An antibody against this site on Dictyostelium discoideum PSF1, a probable subunit of the GINS DNA replication complex, has to compete with water. The surface is mostly charged and polar side chains on helices and loops, with a few hydrophobic ones among them, and burying a polar group is costly unless it gets a new partner.

Target sequence: MFTKTAIELIKELRGTDSIPHYNDTSIKATIDEMIALYEDLIKTITEHKEQKKEPFYLQHAITFHNSINRDKRCILAYLNERLNRIKEYRWSSGQSLLPDQLKERLSQNEIQFFSEYDKILTEYNSKVGLDLTIDPQPPKELYIEVRVIKELGEVVLNSGCTVNLNLNTTHFLKRSDITNLVKNGSLEHII

Starting Fv: VH: QVQLVQSGAEVKKPGASVKVSCKAFGYTFTGYYMHWVRQAPGQGLEWVGWIYPNSGGTKYAQKFQGRVTMTRDTSISTAYMELSRLRSDDTAVYYCARQVDVYREAGMYFDYWGQGTMVTVSS VL: DIQMTQSPSSVSASVGDRVTIACRASQDIANYLNWYQQRPGKAPQLLIYKASSLESGVPSRFSGSGSGTDFTLTINSLQPEDFATYYCQQYKSFPYTFGGGTKLEIK

The predicted pose of the binder on its target:
């Protein structure tokens, strides 16, 4: 069955809100599958040209083409989502340094990406005289959209309301009720 | 609801080995790093190493490399630390501690600790 | 290895006092620092993570500050239950080293 390894890459990311270890083995296996499918596509086209009567040549070619495209899209989605999570870490941590345990999960290219992203943010923050990774207080928003970063479970807010703040869930909450939780990193403001 | 329960105190002679267990309750055992930290009587805390129960991957402080082995049994949610060639200066309370994920908290800390296991090495 | 130096090694103080405990790292650890409280005969408990974030259930009289190499734990208006040993711990790099501890005693 084509594209199984590529789909498992996506499932790995969907199974966690963290950054798992870079799956070099499965990426290489998916690329190898794409190469093999491309060779089969070329063979199918060549045999049709030579024999002129293969009635299912078009169905085979379409199958190979679609499988190659699915593998490519899965790899790009996997890599892009990982880069998004690396950017999210730079914002939430506010730090230019990666802790070793997180750094060990990243590829060399991903480590380099973090370094370049940090340079861009640091230069921009310096020019505007602010640290944009500190959550500034917008004066007019009474409610903000937040994502739960730390599993908090059932929480009683200052207003007396009880909410269930399960990991990776999104909530629209009164800013005054959750300012401390956003500041301590338990909740992330979604812009 | 999260609880880490360790095996009982051990008395050992120099040169022997000890294996301490840490059984996890109330969470998905394979989803969190498990650390071992020791404390000699009247002394500070010393990090020994970690195991990631999902993969079985380990990392040990250099001081313990070659003498410590960390394992786990995911079917009973239990982590183990074995320390061999015991010396009198290995006498300590040994703690297991669960690590929160470094990405999620934008940091890392040990949120739940076992009760500790006293290991006494004496001739 | 990153060495963590705590000072003082012990402090005598009275209920209601303000106490400041220092922790210094041998190299830049950003804000990758935790504070633990350990009461006699008990396992350590987390007080502060990310240098300044209070753990759930920790009284507001505890505060942490610092970044880079120099960090402080401050306890305002000491209570009887605060008499314990306090440890800082870095998590920037393996091995995760602890400070030597600061014992807080009743005067």
């Amino acid at each position: 069955m084509f594209t199984k390894t590529a789909i498992e890459l996506i499932k790995e990311l969907r199974g966690t809100d963290s950054i798992p270890h870079y799956n070099d083995t499965s990426i290489k296996a998916t690329i190898d599958e794409m190469i093999a499918l491309y060779e089969d596509l070329i063979k199918t086209i060549t045999e049709h040209k030579e024999q002129k009567k293969e009635p299912f040549y078009l169905q085979h070619a379409i199958t190979f083409h679609n499988s190659i495209n699915r593998d490519k899209r899965c790899i790009l989605a996997y890599l892009n989502e990982r880069l998004n999570r690396i950017k999210e870490y730079r914002w939430s941590s506010g730090q230019s340094l990666l802790p070793d345990q997180l750094k060990e999960r990243l590829s060399q290219n991903e480590i380099q990406f973090f370094s370049e992203y940090d340079k861009i943010l640091t230069e921009y923050n310096s020019k505007v005289g602010l640290d944009l990774t500190i959550d500034p207080q917008p004066p007019k928003e009474l409610y903000i959209e937040v994502r739960v970063i730390k599993e908090l479970g059932e929480v009683v807010l200052n207003s007396g309301c009880t909410v269930n703040l399960n990991l990776n869930t999104t909530h629209f909450l009164k800013r005054s009720d959750i300012t401390n939780l956003v500041k301590n990193g338990s909740l992330e403001h979604i812009i | 609801q999260v609880q880490l329960v360790q095996s009982g105190a051990e008395v050992k002679k120099p040169g022997a080995s000890v294996k301490v267990s840490c059984k996890a309750f109330g969470y998905t055992f394979t989803g969190y790093y498990m650390h071992w930290v020791r404390q000699a009587p009247g002394q500070g805390l010393e990090w020994v190493g970690w195991i990631y129960p999902n993969s079985g991957g380990t990392k040990y402080a250099q001081k313990f490399q070659g003498r410590v082995t960390m394992t786990r049994d995911t079917s009973i949610s239990t982590a183990y630390m074995e320390l061999s060639r015991l010396r009198s200066d290995d006498t300590a309370v040994y703690y297991c501690a669960r690590q929160v994920d470094v990405y999620r908290e934008a940091g890392m800390y040990f949120d739940y600790w076992g009760q500790g296991t006293m290991v006494t090495v004496s001739s | 290895d990153i060495q963590m130096t705590q000072s003082p090694s012990s402090v005598s103080a009275s209920v209601g006092d303000r106490v400041t405990i220092a922790c210094r790292a041998s190299q830049d650890i950003a804000n990758y620092l935790n504070w633990y409280q350990q009461r006699p005969g008990k396992a350590p408990q987390l007080l502060i993570y990310k240098a300044s974030s209070l753990e759930s259930g920790v009284p507001s009289r505890f505060s942490g500050s610092g970044s880079g190499t120099d960090f402080t734990l401050t306890i305002n208006s000491l209570q009887p239950e605060d008499f314990a040993t306090y440890y800082c711990q870095q998590y920037k790099s393996f091995p995760y080293t602890f400070g030597g501890g600061t014992k807080l005693e009743i005067k």

All structures and binding effects described here were computed by a predictive model, and none was measured at the bench. HC and LC mark the antibody's heavy and light chains, and residues without a chain label are the target's. Numbering runs sequentially along each chain and follows no antibody scheme.

Round 1 made LC F94S in CDR-L3, where the phenylalanine hydrogen-bonded to Asp100 through its backbone. Predicted binding was diminished relative to the start, which remained the working design. Serine only grazed Asp100, the pose shifted, and HC Asp101 lost its links to Ser18 and Arg105. The ring may have helped position the loop, even though the bond itself came from the backbone.

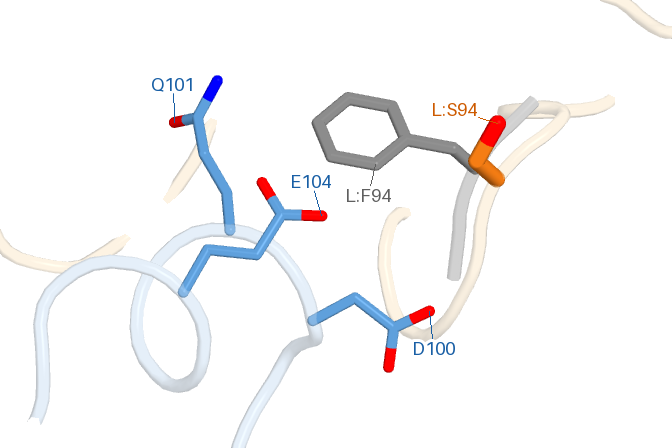
LC F94S, with the old side chain gray, the new one orange, and target Asp100, Gln101 and Glu104 blue. Only one of the repeated predictions is pictured each time, with dashes for its possible hydrogen bonds; the description keeps to bonds found in a majority of the models.

Round 2 tried HC A106T in CDR-H3, where alanine rested against Ser93. With this mutation, the antibody was predicted to bind less tightly. Threonine lay against Tyr89 and Leu102 in an altered pose, and HC Asp101 again lost both partners. A branched side chain probably could not sit where the methyl had.

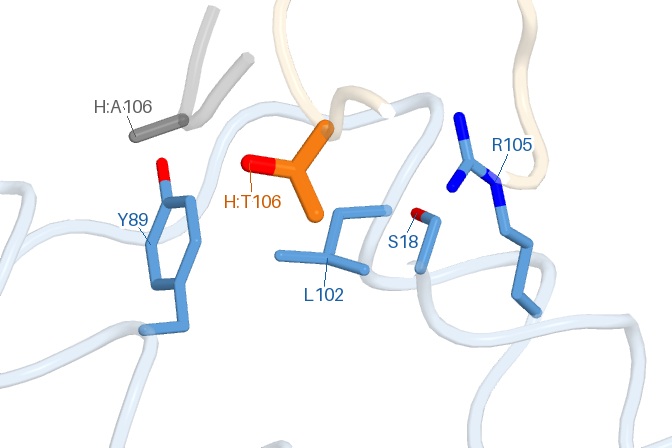
HC A106T with target Ser18, Tyr89, Leu102 and Arg105.

Round 3 introduced HC Y103Q. This CDR-H3 tyrosine contacted Asp17, Ser18, Ile19, Arg85, Tyr89 and Leu102, and hydrogen-bonded to Glu88 and the Arg85 backbone. The variant was modelled as a far weaker binder than the working design and could not be placed reliably on the target. Glutamine can hydrogen-bond, but presumably could not replace a broad ring spanning several target segments.

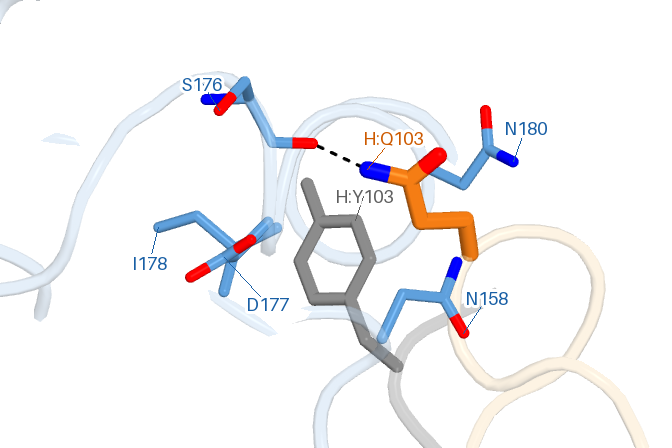
HC Y103Q with target Asn158, Ser176, Asp177, Ile178 and Asn180.

Round 4 made LC F94Y, replacing the phenylalanine whose backbone bonded to Asp100. Predicted binding was greatly enhanced, and this became the working design. Tyrosine kept that bond, settled against Asp100, Gln101 and Glu104, and hydrogen-bonded to Glu104. As the pose adjusted, LC Ala30 also reached Leu97. The added hydroxyl likely tethered the ring to the carboxylate, a good match for an acidic patch.

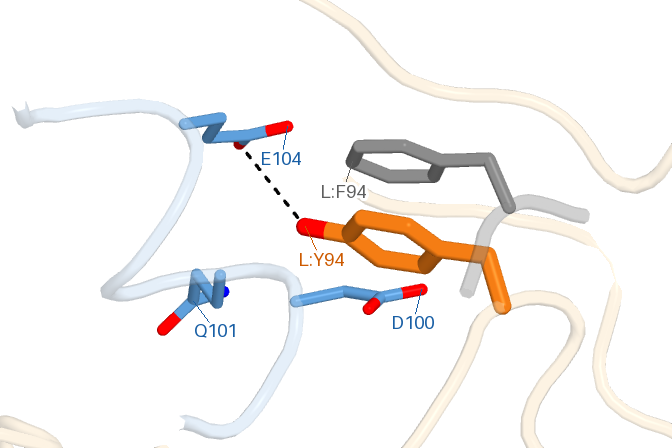
LC F94Y with target Asp100, Gln101 and Glu104.

Round 5 tried LC A30V in CDR-L1, where alanine touched Gln95 and Leu97. With valine, the modelled antibody bound less tightly. Both contacts survived, but LC Lys92 lost its packing and hydrogen bond with Leu98. The extra bulk may have disturbed the neighbouring loop without reaching anything new.

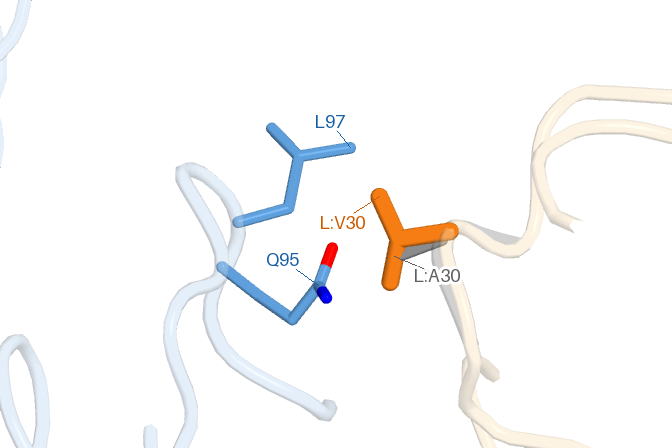
LC A30V with target Gln95 and Leu97.

Round 6 introduced HC W50N in CDR-H2, where tryptophan only brushed Gln101 and Glu104. This variant was a weaker binder in the prediction. Asparagine kept a marginal contact with Gln101, but the pose moved, separating HC Tyr103 from Glu88 and HC Ala106 from Ser92 and Ser93. New hydrogen bonds elsewhere did not compensate, suggesting that the indole supported the surrounding loops.

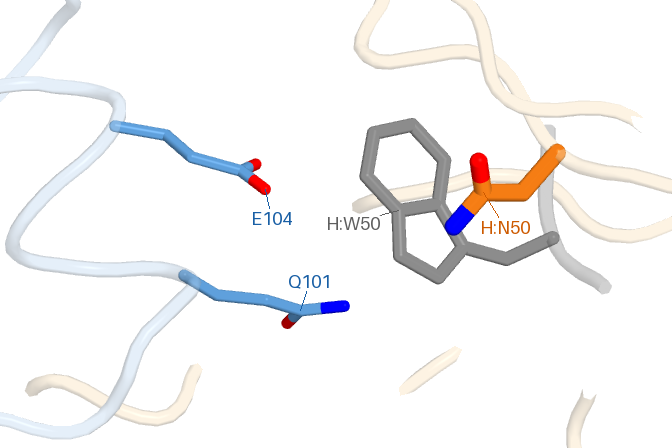
HC W50N with target Gln101 and Glu104.

Round 7 made HC Y52S, at a CDR-H2 tyrosine with no consistent target contact. Computed binding was roughly preserved, and the working design kept its tyrosine. Serine and HC Tyr33 both gained hydrogen bonds to Glu104, while HC Lys59 lost its salt bridge there and HC Gln99 its bond to Gln101. The shifted pose seemed to trade polar contacts about evenly.

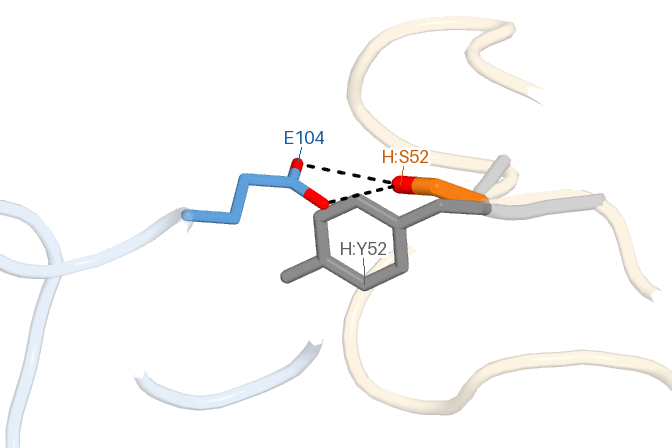
HC Y52S with target Glu104.

Round 8 tried HC M108V in CDR-H3, where methionine had no lasting contact with the target. With this mutation, the antibody was expected to bind less tightly. Valine made no regular contact either, yet the pose changed, costing the HC Lys59 salt bridge and the HC Tyr103 bond to Glu88. Direct contacts did not explain this, though methionine may have helped shape the loop.

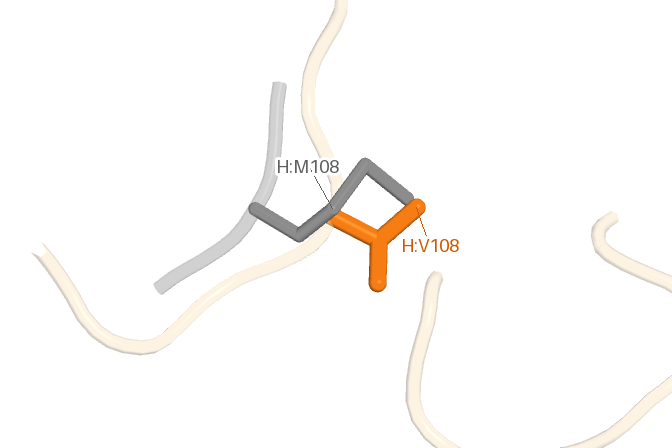
HC M108V, with no target residue near enough to draw.

Round 9 introduced LC A30S, at the alanine lying against Gln95 and Leu97. In predicted binding the variant was about level with the working design, and it was not kept. Serine held only Gln95. Taken with the valine result, this suggested that small size mattered more here than touching Leu97.

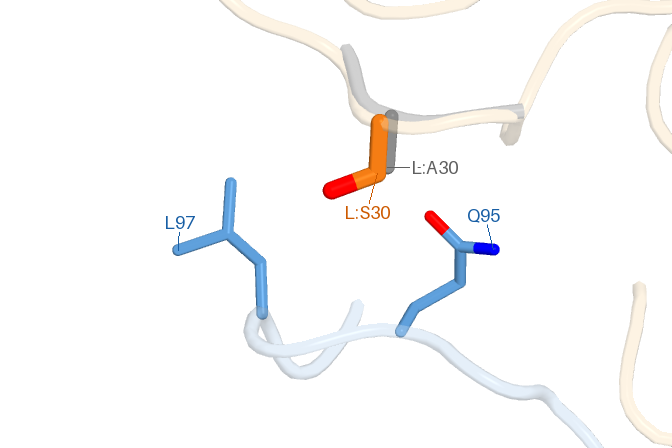
LC A30S with target Gln95 and Leu97.

Round 10 made LC Y91W in CDR-L3, where tyrosine scarcely reached Pro99. Modelled binding was enhanced, and the mutation joined the working design. Tryptophan packed against Pro99, although HC Tyr103 and LC Lys92 gave up some contacts. Proline rings pair well with aromatic faces, and the larger indole probably closed a gap.

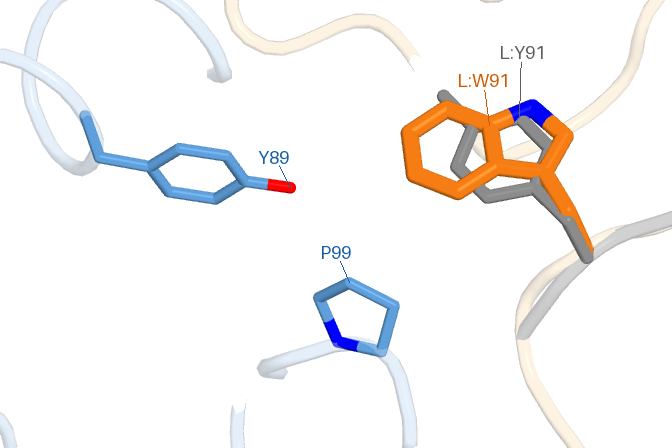
LC Y91W with target Tyr89 and Pro99.

Round 11 combined HC Y33Q, HC D101Y and LC Y96L. HC Tyr33, in CDR-H1, lay against Gln101 and Arg105 and hydrogen-bonded to the latter, HC Asp101 formed a salt bridge with Arg105, and LC Tyr96 skimmed Gln101. With these mutations, the antibody was predicted to bind less tightly. HC Gln33 and LC Leu96 found no stable partners, HC Tyr101 bonded to Asp17, and HC Tyr103 left Ser18 and Ile19. Releasing Arg105 was a plausible cause, but the mutations were not tested separately.

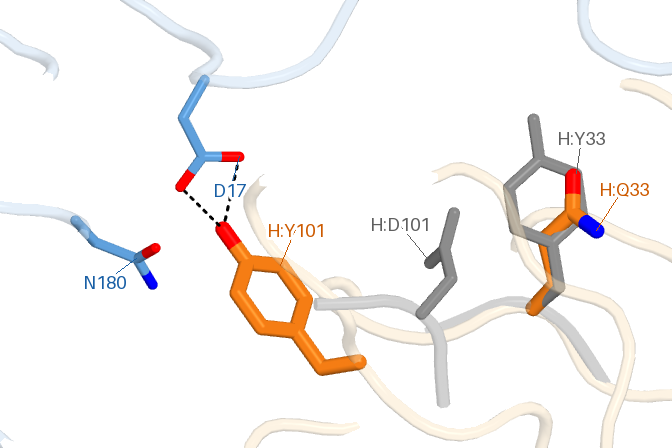
HC D101Y and HC Y33Q with target Asp17 and Asn180.

Round 12 combined HC Y103W, LC Y94K and LC Y96M. HC Tyr103 contacted Asp17 through Ile19, Arg85 and Glu88, LC Tyr94 engaged Asp100, Gln101 and Glu104, and LC Tyr96 just reached Gln101. The variant was computed to be a far weaker binder, with no trustworthy placement from which to read contacts. Replacing two well-connected tyrosines probably cost too much, even with lysine offered to an acidic patch, though no single mutation could be blamed.

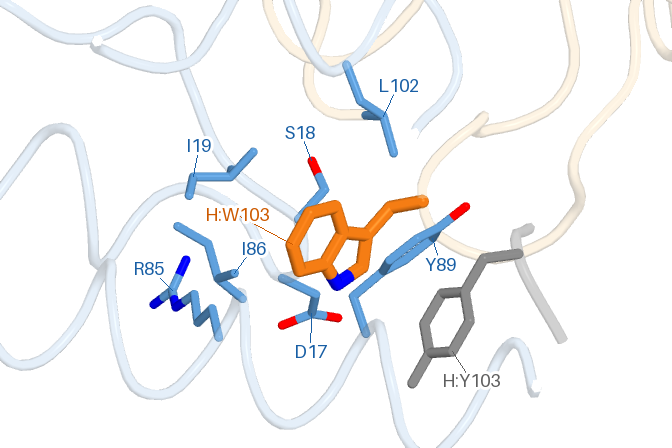
HC Y103W with target Asp17, Ser18, Ile19, Arg85, Ile86, Tyr89 and Leu102.

Round 13 combined HC V102S, HC E105N and LC Y96W. In CDR-H3, HC Val102 rested on Asp17 and HC Glu105 grazed Ser92, while LC Tyr96 lightly touched Gln101. Predicted binding was slightly enhanced, and all three were carried forward. The new contacts were faint: HC Ser102 with Asp17 and Tyr89, HC Asn105 with Ser92, and LC Trp96 with Gln101. They neither explained the gain nor singled out a mutation.

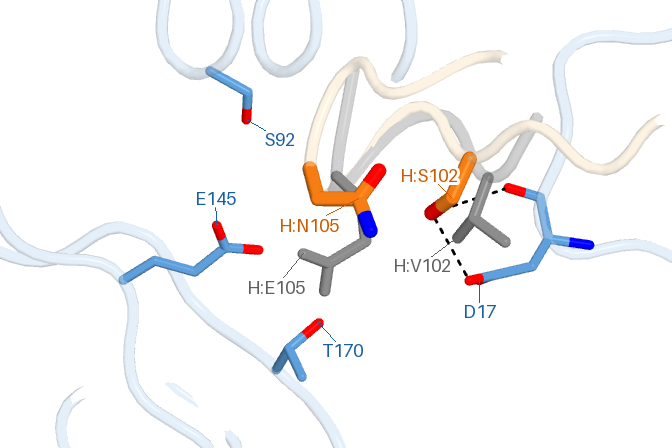
HC V102S and HC E105N with target Asp17, Ser92, Glu145 and Thr170.

Round 14 combined HC Q99L, LC D28F and LC S56W. HC Gln99 hydrogen-bonded to Gln101, LC Asp28 in CDR-L1 brushed Leu97, and LC Ser56 in CDR-L2 had no regular partner. With this set, the modelled antibody bound slightly less tightly. LC Phe28 met Leu97 and LC Trp56 met Leu152 and Leu181, but HC Leu99 lost the hydrogen bond, and HC Arg98 came near the like-charged Lys150. The polar costs may have just outweighed the added hydrophobic contact.

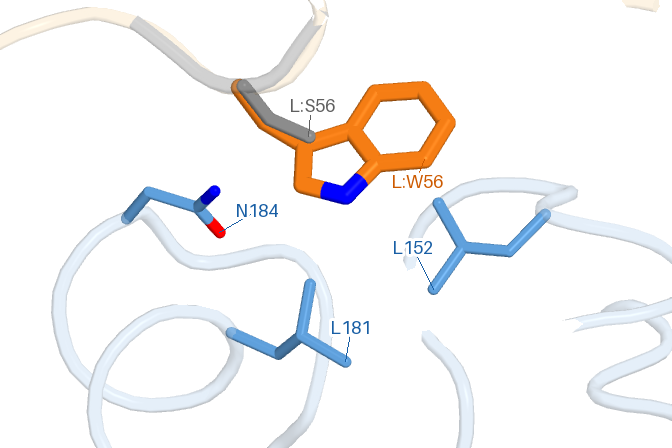
LC S56W with target Leu152, Leu181 and Asn184.

The best design overall came from round 13, carrying HC V102S and E105N with LC Y91W, F94Y and Y96W. It was predicted to bind far better than the start, with a confidently modelled interface.

Its sequence: VH: QVQLVQSGAEVKKPGASVKVSCKAFGYTFTGYYMHWVRQAPGQGLEWVGWIYPNSGGTKYAQKFQGRVTMTRDTSISTAYMELSRLRSDDTAVYYCARQVDSYRNAGMYFDYWGQGTMVTVSS VL: DIQMTQSPSSVSASVGDRVTIACRASQDIANYLNWYQQRPGKAPQLLIYKASSLESGVPSRFSGSGSGTDFTLTINSLQPEDFATYYCQQWKSYPWTFGGGTKLEIK

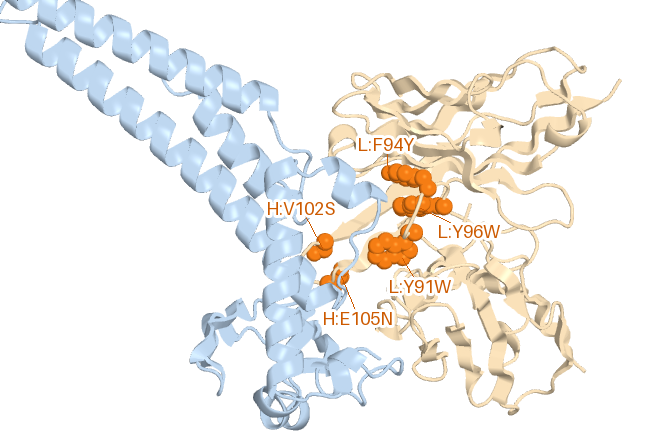
The whole final complex, with the target pale blue, the antibody pale orange, and side chains that differ from the start as orange spheres.

For this target, the predictions favored an interface carried by aromatics: HC Tyr103 spanning Asp17 through Ile19, Arg85 and Glu88, LC Tyr94 offering its hydroxyl to Glu104, and LC Trp91 against Pro99 alongside LC Tyr32, which was never varied. Around them, the preferred design kept matched polar partners, with HC Tyr33 and HC Asp101 on Arg105, HC Gln99 on Gln101, and HC Lys59 on Glu104, although their individual contributions were not isolated.

The predictions also favored small side chains at HC 106 and LC 30, and keeping HC Trp50 and HC Met108 as likely loop supports. They argued against branching at those small positions, removing the rings at HC 103 or LC 94, and giving up paired polar contacts for extra hydrophobic bulk.